Side-chain swaps in a minibinder against a ribonuclease P protein

The target was the ribonuclease P protein component from a Chitinophagales bacterium.

Target sequence: MLKTNNQMEASDLHRSTFSKAERLSSKKIIASLFEAGQSFLIAPLRVIHQRTVSNSTCPVQVAITVSKKKFPKAVDRNRIKRLIREAYRINKHELYKHLTGNNISIAVIIIYTSHSITTFNAMENKIKLVLMRLMQEYDVVA

Starting binder, 75 residues: MLERVLKIFLKTLDRVAEFPHLEGYWKSLKEFEEKGFDTEEAQDELLEVFEFAYAEIASNPYAMRVYRQAVRELQ

The two are predicted to dock like this:
Amino acid sequence: MLKTNNQMEASDLHRSTFSKAERLSSKKIIASLFEAGQSFLIAPLRVIHQRTVSNSTCPVQVAITVSKKKFPKAVDRNRIKRLIREAYRINKHELYKHLTGNNISIAVIIIYTSHSITTFNAMENKIKLVLMRLMQEYDVVA
Amino acid sequence: MLERVLKIFLKTLDRVAEFPHLEGYWKSLKEFEEKGFDTEEAQDELLEVFEFAYAEIASNPYAMRVYRQAVRELQ
Repeated sequence: MLKTNNQMEASDLHRSTFSKAERLSSKKIIASLFEAGQSFLIAPLRVIHQRTVSNSTCPVQVAITVSKKKFPKAVDRNRIKRLIREAYRINKHELYKHLTGNNISIAVIIIYTSHSITTFNAMENKIKLVLMRLMQEYDVVA
Repeated sequence: MLERVLKIFLKTLDRVAEFPHLEGYWKSLKEFEEKGFDTEEAQDELLEVFEFAYAEIASNPYAMRVYRQAVRELQ
């Protein structure tokens, strides 16, 4: 039997979803990000990032944080997280191709730093810039 | 692991104490230091405070320099 659309579907779901393997939850890796990571600001997003030991599941593990101080209501925080995840999900593929092509794995924390909720279009533009900057940060030296 | 990061933040926040918007982070982190964080829930809460405190520290070049020095001192 030829491979069915199920294998393509699993790959498509991975590309079109924000899977468990893409979520940064390791406390060891997060602690290392604070100790040795690099950061940059593309307002309203503060990004902390670091190269990690290569694994076979996904080239990027990402965590998204929204300030409880700036957004006391969980519904607002979840709305902002949803905007960031969606913008990330539909734009991540070029970064993933770049990282896997160079055999690089990274961990990333994205911190939303604004007091106001942005539109999806504005968020997507900023996420595209973040992804481009990450490709530049992890470019193989000529 | 988290204990070392906690020390980095507390050292930094002690040295930039004149920034009153950071006092809440210092108090919260001191509470974790005193009570411990051996449960998954406490560790998740602590990590969130780290993320917010980091964003505030990184937005101030002086505070970020103090943070980087604290990292070096605790290596």

Nothing was measured in the lab, so every structure and outcome here is a computed prediction.

The first variant, Met1Tyr + Ala55Met, was predicted to bind far more weakly than the starting design. At the binder's N-terminus, Met1 had rested on target Lys28, and the tyrosine spread across Lys27 and Ala31 as well. In helix 3, Met55 kept the alanine's contact with target Ile111 and reached Thr113. Binder Val5, however, came off target Phe34. The added bulk may have disturbed the seating of the helices, though neither swap could be blamed individually.

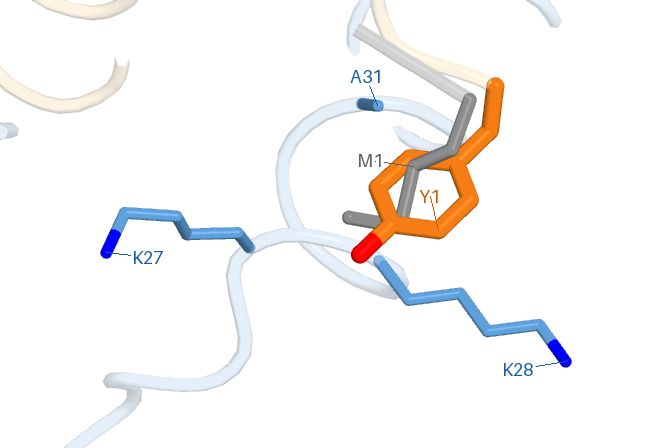
Met1Tyr beside target Lys27, Lys28 and Ala31, with the old side chain gray, the new one orange and the target's residues blue, as in all the close-ups. Only one of the repeated predictions is pictured each time, with dashes for its possible hydrogen bonds; some don't hold up in repeat predictions, and the text doesn't count them.

Phe9Leu lowered predicted binding. The binder's Phe9, in helix 1, had packed against target Phe34, whereas the leucine found no stable partner. Leucine is similarly hydrophobic, so the loss probably came down to the reach and flat face of the ring.

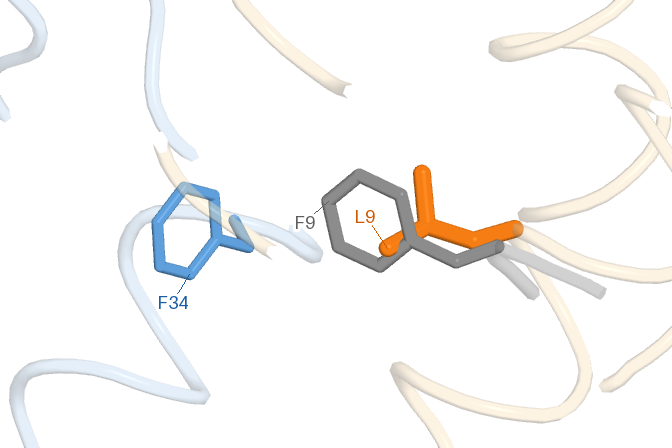
Phe9Leu and target Phe34.

With Ser59Asp, the binder was expected to bind less tightly. Ser59, in helix 3, had only grazed target Arg46. The aspartate formed a salt bridge with it, and binder Met1 picked up target Ala31, so the contacts did not explain the decline. An exposed ion pair can return little once the cost of shedding water is paid.

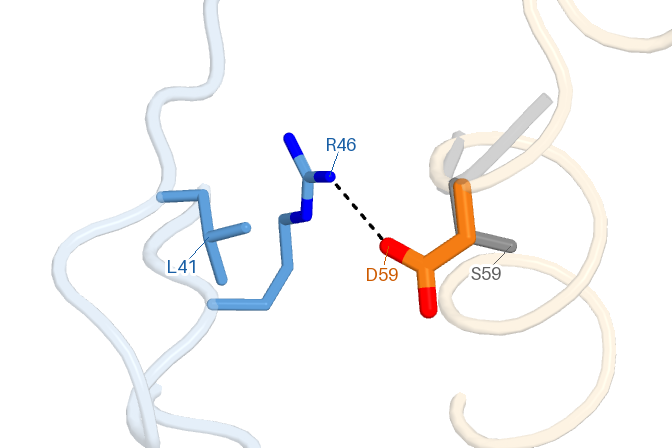
Ser59Asp with target Leu41 and Arg46.

As for Tyr54Leu, the binder ended up binding far worse in the prediction. Tyr54, in helix 3, had lain against target Phe34, Ser39 and Ile48 and hydrogen-bonded to Ser39. Leucine kept Phe34 and Ile48 and added Ile111, but lost Ser39 entirely. Along the same helix, Glu48 lost its salt bridge to target Lys68, Glu51 left Ile109 and Phe52 left Thr65. New contacts from binder Met1 and Ile8 did not compensate. I read the tyrosine as an anchor whose ring and polar tip help position helix 3.

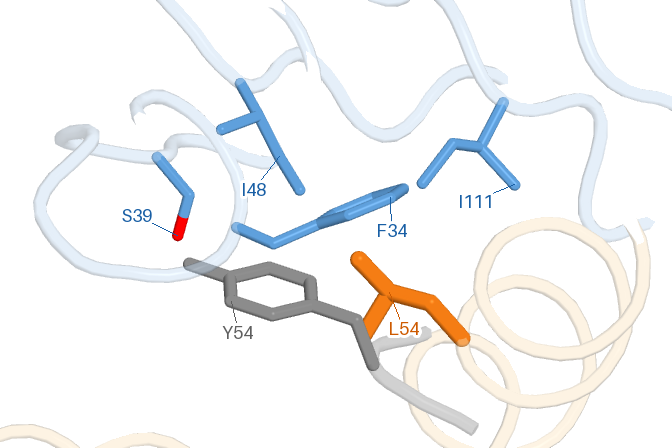
Tyr54Leu among target Phe34, Ser39, Ile48 and Ile111.

Phe52His improved predicted binding. Phe52, also in helix 3, had covered target Thr65, Val66 and Ser67, where a strand runs into a loop. Histidine preserved that packing and added hydrogen bonds to Thr65 and the backbone of Ser67. A flat ring with polar nitrogens seemed better suited to this partly polar surface, even though binder Arg4 lost its packing on target Glu35 and Glu51 lost Ile109. This variant became the incumbent, and subsequent variants carried His52.

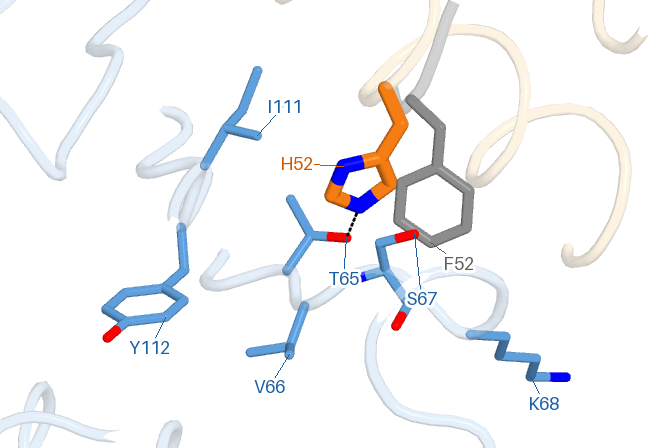
Phe52His with target Thr65, Val66, Ser67, Lys68, Ile111 and Tyr112.

In the modelled complex, Ile8His + Glu51Asp greatly decreased binding to the target. Binder position 8 only brushed target Glu35 with either side chain. Glu51 had packed on target Phe34 and Thr65 and hydrogen-bonded to Thr65, while the shorter aspartate touched Thr65 and Ile111 but lost both Phe34 and the hydrogen bond. An unsatisfied carboxylate on a greasy surface was a plausible cause, although His8 may have contributed.

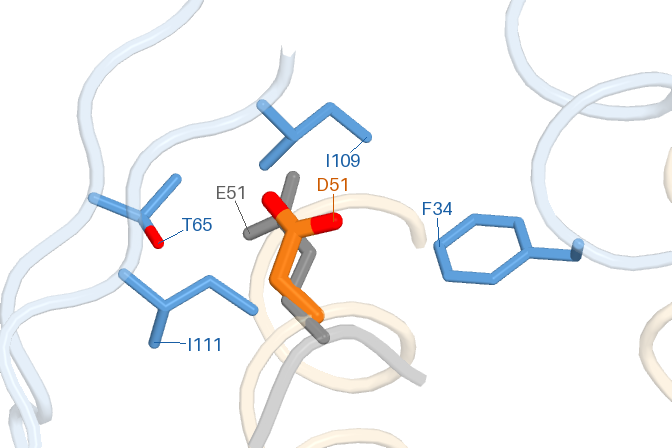
Glu51Asp with target Phe34, Thr65, Ile109 and Ile111.

Set against the incumbent, Leu2Ile + Phe9Ile was predicted to bind much more weakly. Binder Leu2 had skimmed target Lys27 and Ala31, and isoleucine settled on Lys27. Ile9, like the earlier leucine, failed to hold target Phe34. On target Glu35, binder Arg4 regained its packing while Val5 lost its own. The result again suggested that position 9 needs its ring, with the caveat that two residues had changed.

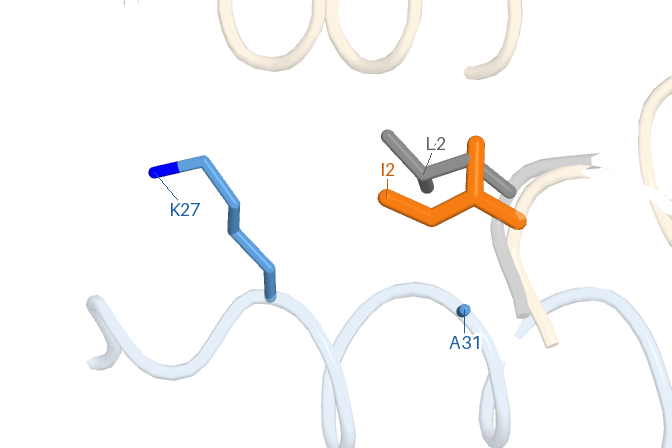
Leu2Ile near target Lys27 and Ala31.

Tyr67Phe kept predicted binding about steady. From helix 4, the Tyr67 hydroxyl had bonded to the backbone of target Phe34, and phenylalanine packed against that residue instead. Binder Ile8 and Val71 gained contact with target Glu35, and Glu51 with Ile109. The hydrogen bond thus looked replaceable by packing, but with no clear gain the incumbent kept Tyr67.

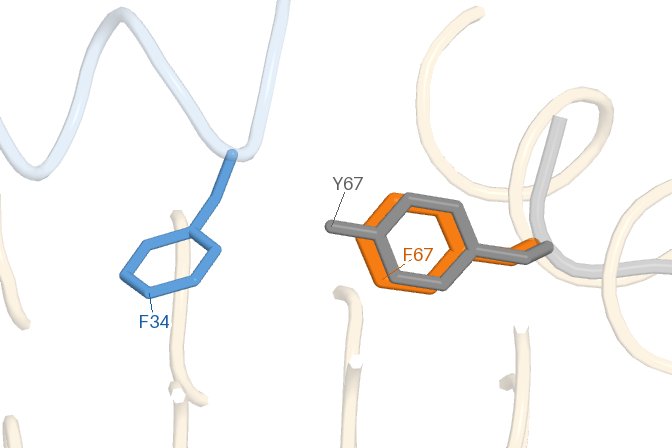
Tyr67Phe and target Phe34.

With Leu2Gly + Glu51Val, the binder was expected to hold less tightly. Val51 packed on target Phe34, Thr65 and Ile111 but could not hydrogen-bond to Thr65. Gly2 made no lasting contact, and binder Met1 and Leu47 came away from target Lys28 and Lys27, respectively. Glycine tends to loosen helices, so fraying at the start of helix 1 was as plausible an explanation as the valine.

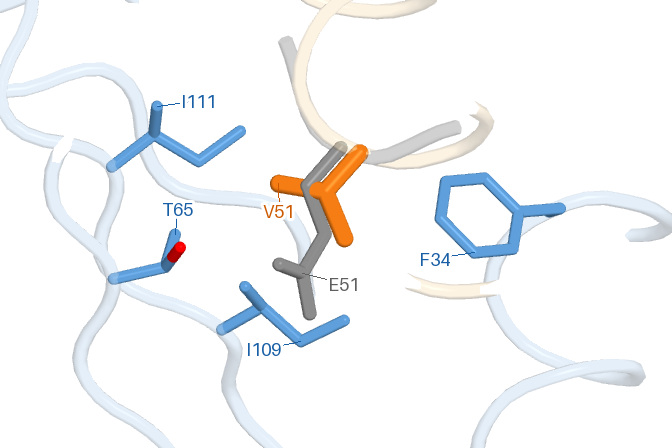
Glu51Val with target Phe34, Thr65, Ile109 and Ile111.

Gly24Lys + Glu40Asp left the binder far worse off in predicted binding. Gly24, in helix 2, had no regular target contact, and the lysine just reached target Lys69, bringing like charges together. Asp40, in helix 3, retained the glutamate's salt bridge to target Lys27. Binder Arg4 and Tyr54 gained packing on target Glu35 and Arg46, but His52 lost its hydrogen bond to Thr65 and its packing on Thr65 and Val66. That slippage may have mattered more than either local change.

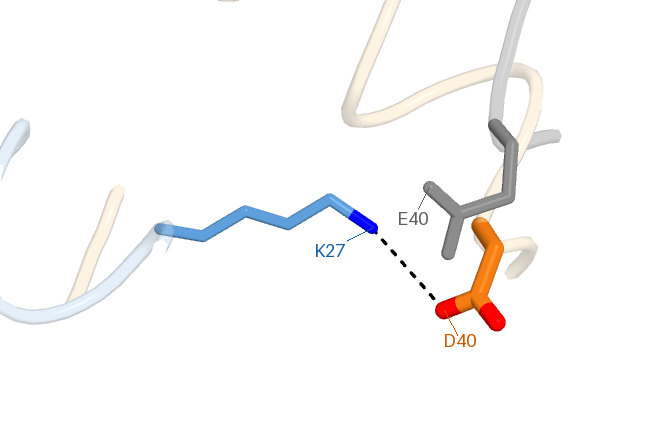
Glu40Asp and target Lys27.

Tyr25Ile + Glu40Gln sharply weakened predicted binding. Neutral Gln40 gave up the salt bridge and hardly met target Lys27. Binder position 25 stayed clear of the target either way, so any effect there was presumably through the binder's own fold. His52 again lost its grip on target Thr65 and Val66.

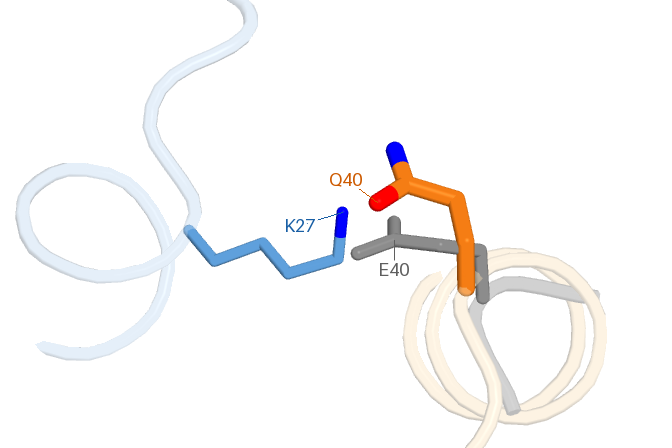
Glu40Gln and target Lys27.

By the calculation, Glu51Arg + Ala58Leu greatly reduced binding. Arg51 still packed on target Phe34 and Thr65, but without the hydrogen bond. Leu58, in helix 3, kept the alanine's packing and backbone hydrogen bond with target Arg46. Binder Glu48 lost its packing and salt bridge with target Lys68, while His52 gained contact with that lysine and lost its bond to Thr65. Reversing a charge against such a lysine-rich face was likely unhelpful, though the bulkier leucine could share the blame.

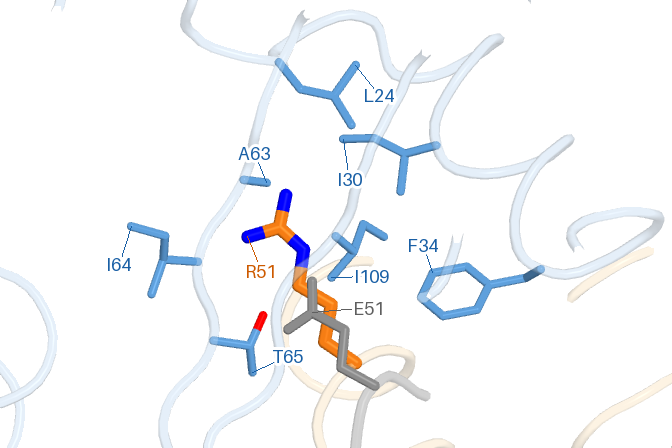
Glu51Arg with target Leu24, Ile30, Phe34, Ala63, Ile64, Thr65 and Ile109.

The Val5Arg + Phe9Tyr variant was predicted to bind far more weakly than the incumbent. Binder Val5 had nestled against target Ala31, Phe34 and Glu35, with Phe9 alongside on Phe34. The variant could not be placed reliably on the target, leaving no new contacts to interpret. A long, charged arginine in a small hydrophobic seat was my first suspect, but the tyrosine was not tested alone.

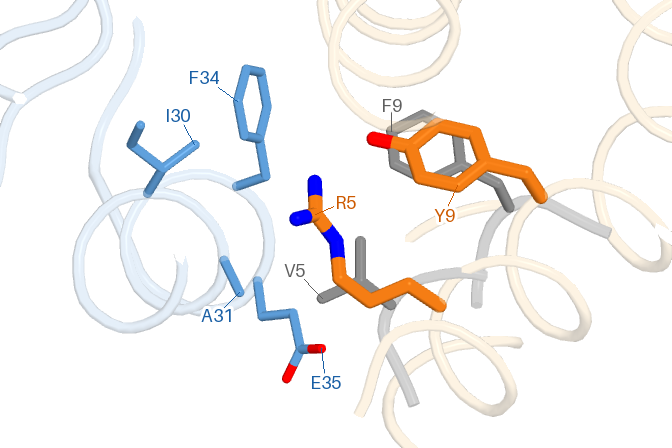
Val5Arg + Phe9Tyr with target Ile30, Ala31, Phe34 and Glu35.

Met1Leu + Ala55Val lowered predicted binding substantially. In the incumbent, Met1 lay across target Lys27, Lys28 and Ala31, whereas leucine only grazed Ala31. Val55 exchanged the alanine's contact with target Arg46 for Thr113 and kept Ile111. Binder Ile8 gained target Glu35 as Val5 lost it, and His52 came off Thr65. Both larger residues tried at position 55 had now fared badly, which suggested limited room, although each had come with a swap at position 1.

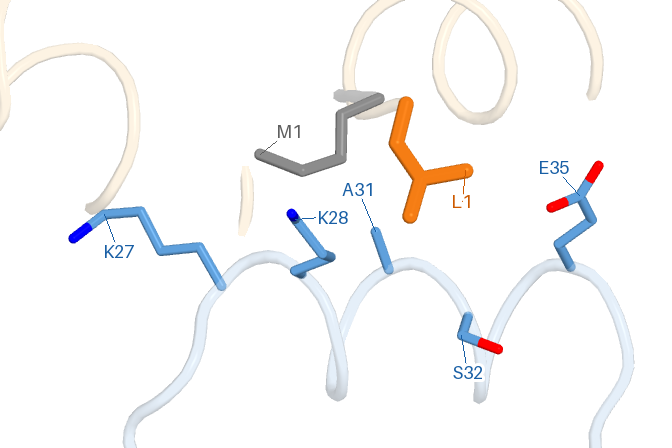
Met1Leu with target Lys27, Lys28, Ala31, Ser32 and Glu35.

With Tyr54Arg + Tyr67Glu, the binder was expected to bind far less tightly. Both tyrosines had engaged target Phe34, Tyr54 by packing and Tyr67 through a backbone hydrogen bond, and Tyr54 had also held Ser39 and Ile48. No trustworthy bound arrangement emerged for the variant. Putting two charges around a hydrophobic patch probably undermined the centre of the interface.

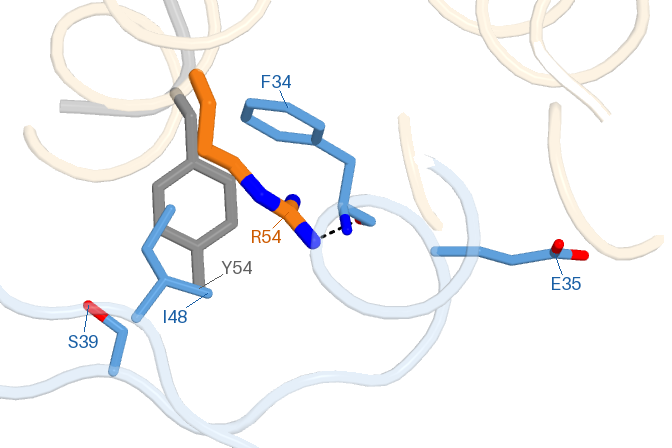
Tyr54Arg with target Phe34, Glu35, Ser39 and Ile48.

As for Arg68Pro, the binder came out binding far worse in the prediction. Neither residue at this helix 4 position made a persistent target contact. Yet binder Glu48 lost its salt bridge to target Lys68 and His52 let go of Thr65, while Arg4 and Ile8 gained packing on Glu35. Proline lacks the amide hydrogen that a helix needs, so a distortion of helix 4 may have spread to the binding face.

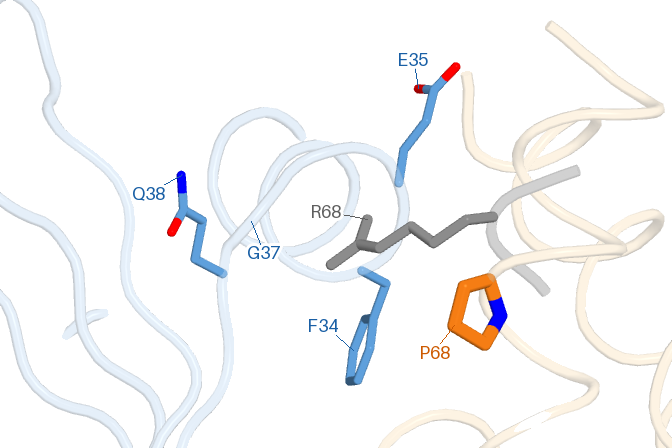
Arg68Pro with target Phe34, Glu35, Gly37 and Gln38.

Phe9Leu, now on the His52 background, weakened predicted binding. As before, the leucine lost the contact with target Phe34, and renewed packing of binder Arg4 on target Glu35 did not make up for it. The same result on two backgrounds strengthened the case for phenylalanine here.

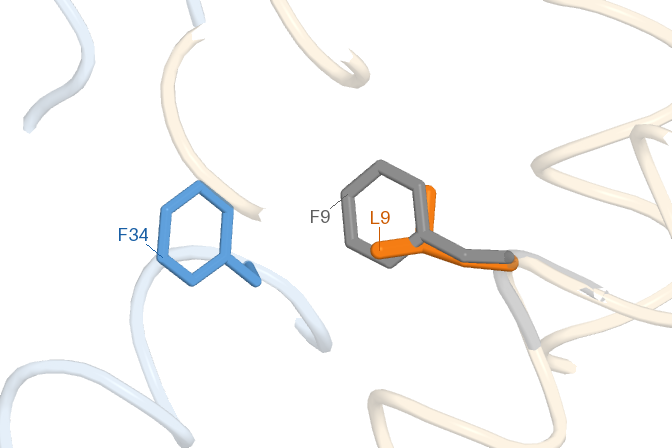
Phe9Leu in the His52 background, with target Phe34.

In the modelled complex, Glu51Tyr + Val71Ile increased binding to the target. Tyr51 gave up the glutamate's hydrogen bond but extended its packing from target Phe34 and Thr65 to Ile30, Ile109 and Ile111. Binder Glu48 left target Lys68 and took over the hydrogen bond to Thr65. In helix 4, Ile71 packed on target Glu35, which valine had scarcely reached, and binder Arg4 packed there too. A large neutral ring plausibly filled this hydrophobic patch in a way that aspartate, valine and arginine had not, but the two swaps were never separated, so the credit belonged to the pair. Both were kept.

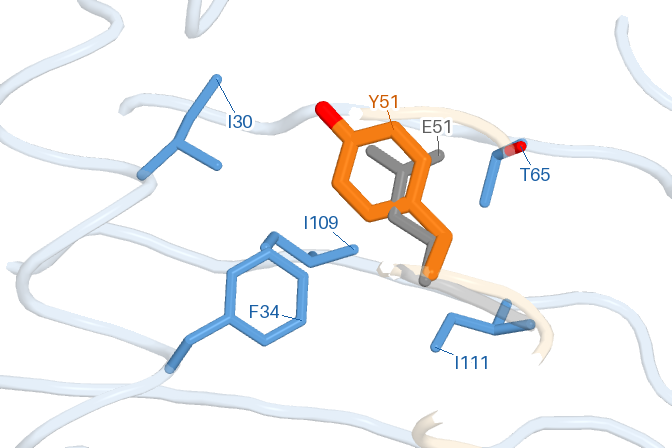
Glu51Tyr among target Ile30, Phe34, Thr65, Ile109 and Ile111.

The best design overall was therefore Phe52His + Glu51Tyr + Val71Ile. It was predicted to bind far better than the start, with a confidently modelled interface that also included a salt bridge from binder Glu56 to target Lys70.

Final binder: MLERVLKIFLKTLDRVAEFPHLEGYWKSLKEFEEKGFDTEEAQDELLEVFYHAYAEIASNPYAMRVYRQAIRELQ

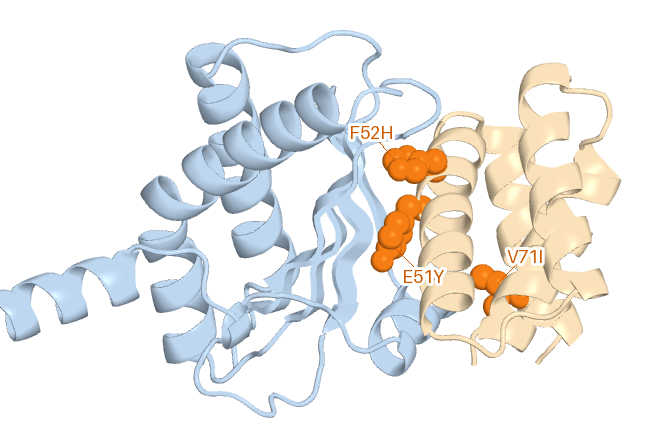
The whole final complex, with the target pale blue, the binder pale orange and the side chains that differ from the start shown as orange spheres.

For this target, the predictions favored a binder that surrounds target Phe34 and the neighbouring strands with hydrophobic, largely aromatic side chains. On the binder, that meant compact Val5, phenylalanine at 9, Phe50, and tyrosine at 54 with its hydroxyl on target Ser39. Tyrosine at 51 was favored together with isoleucine at 71, and either tyrosine or phenylalanine served at 67. The polar edge at target Thr65 and Ser67 favored histidine at 52, a ring that both packs and hydrogen-bonds. The best design also kept Glu40 and Asp44 against target Lys27, Arg4 against Glu35, and small alanines at 55 and 58, though the evidence for these came from paired swaps or contacts alone.

The predictions disfavored aliphatic replacements for the rings at 9 and 54, proline in helix 4 and, less certainly, new charges around target Phe34 or extra bulk at 55. An added contact was no guarantee of better predicted binding, as the salt bridge from Asp59 showed, and every variant that broke the hydrogen bond between binder His52 and target Thr65 was predicted to bind far worse.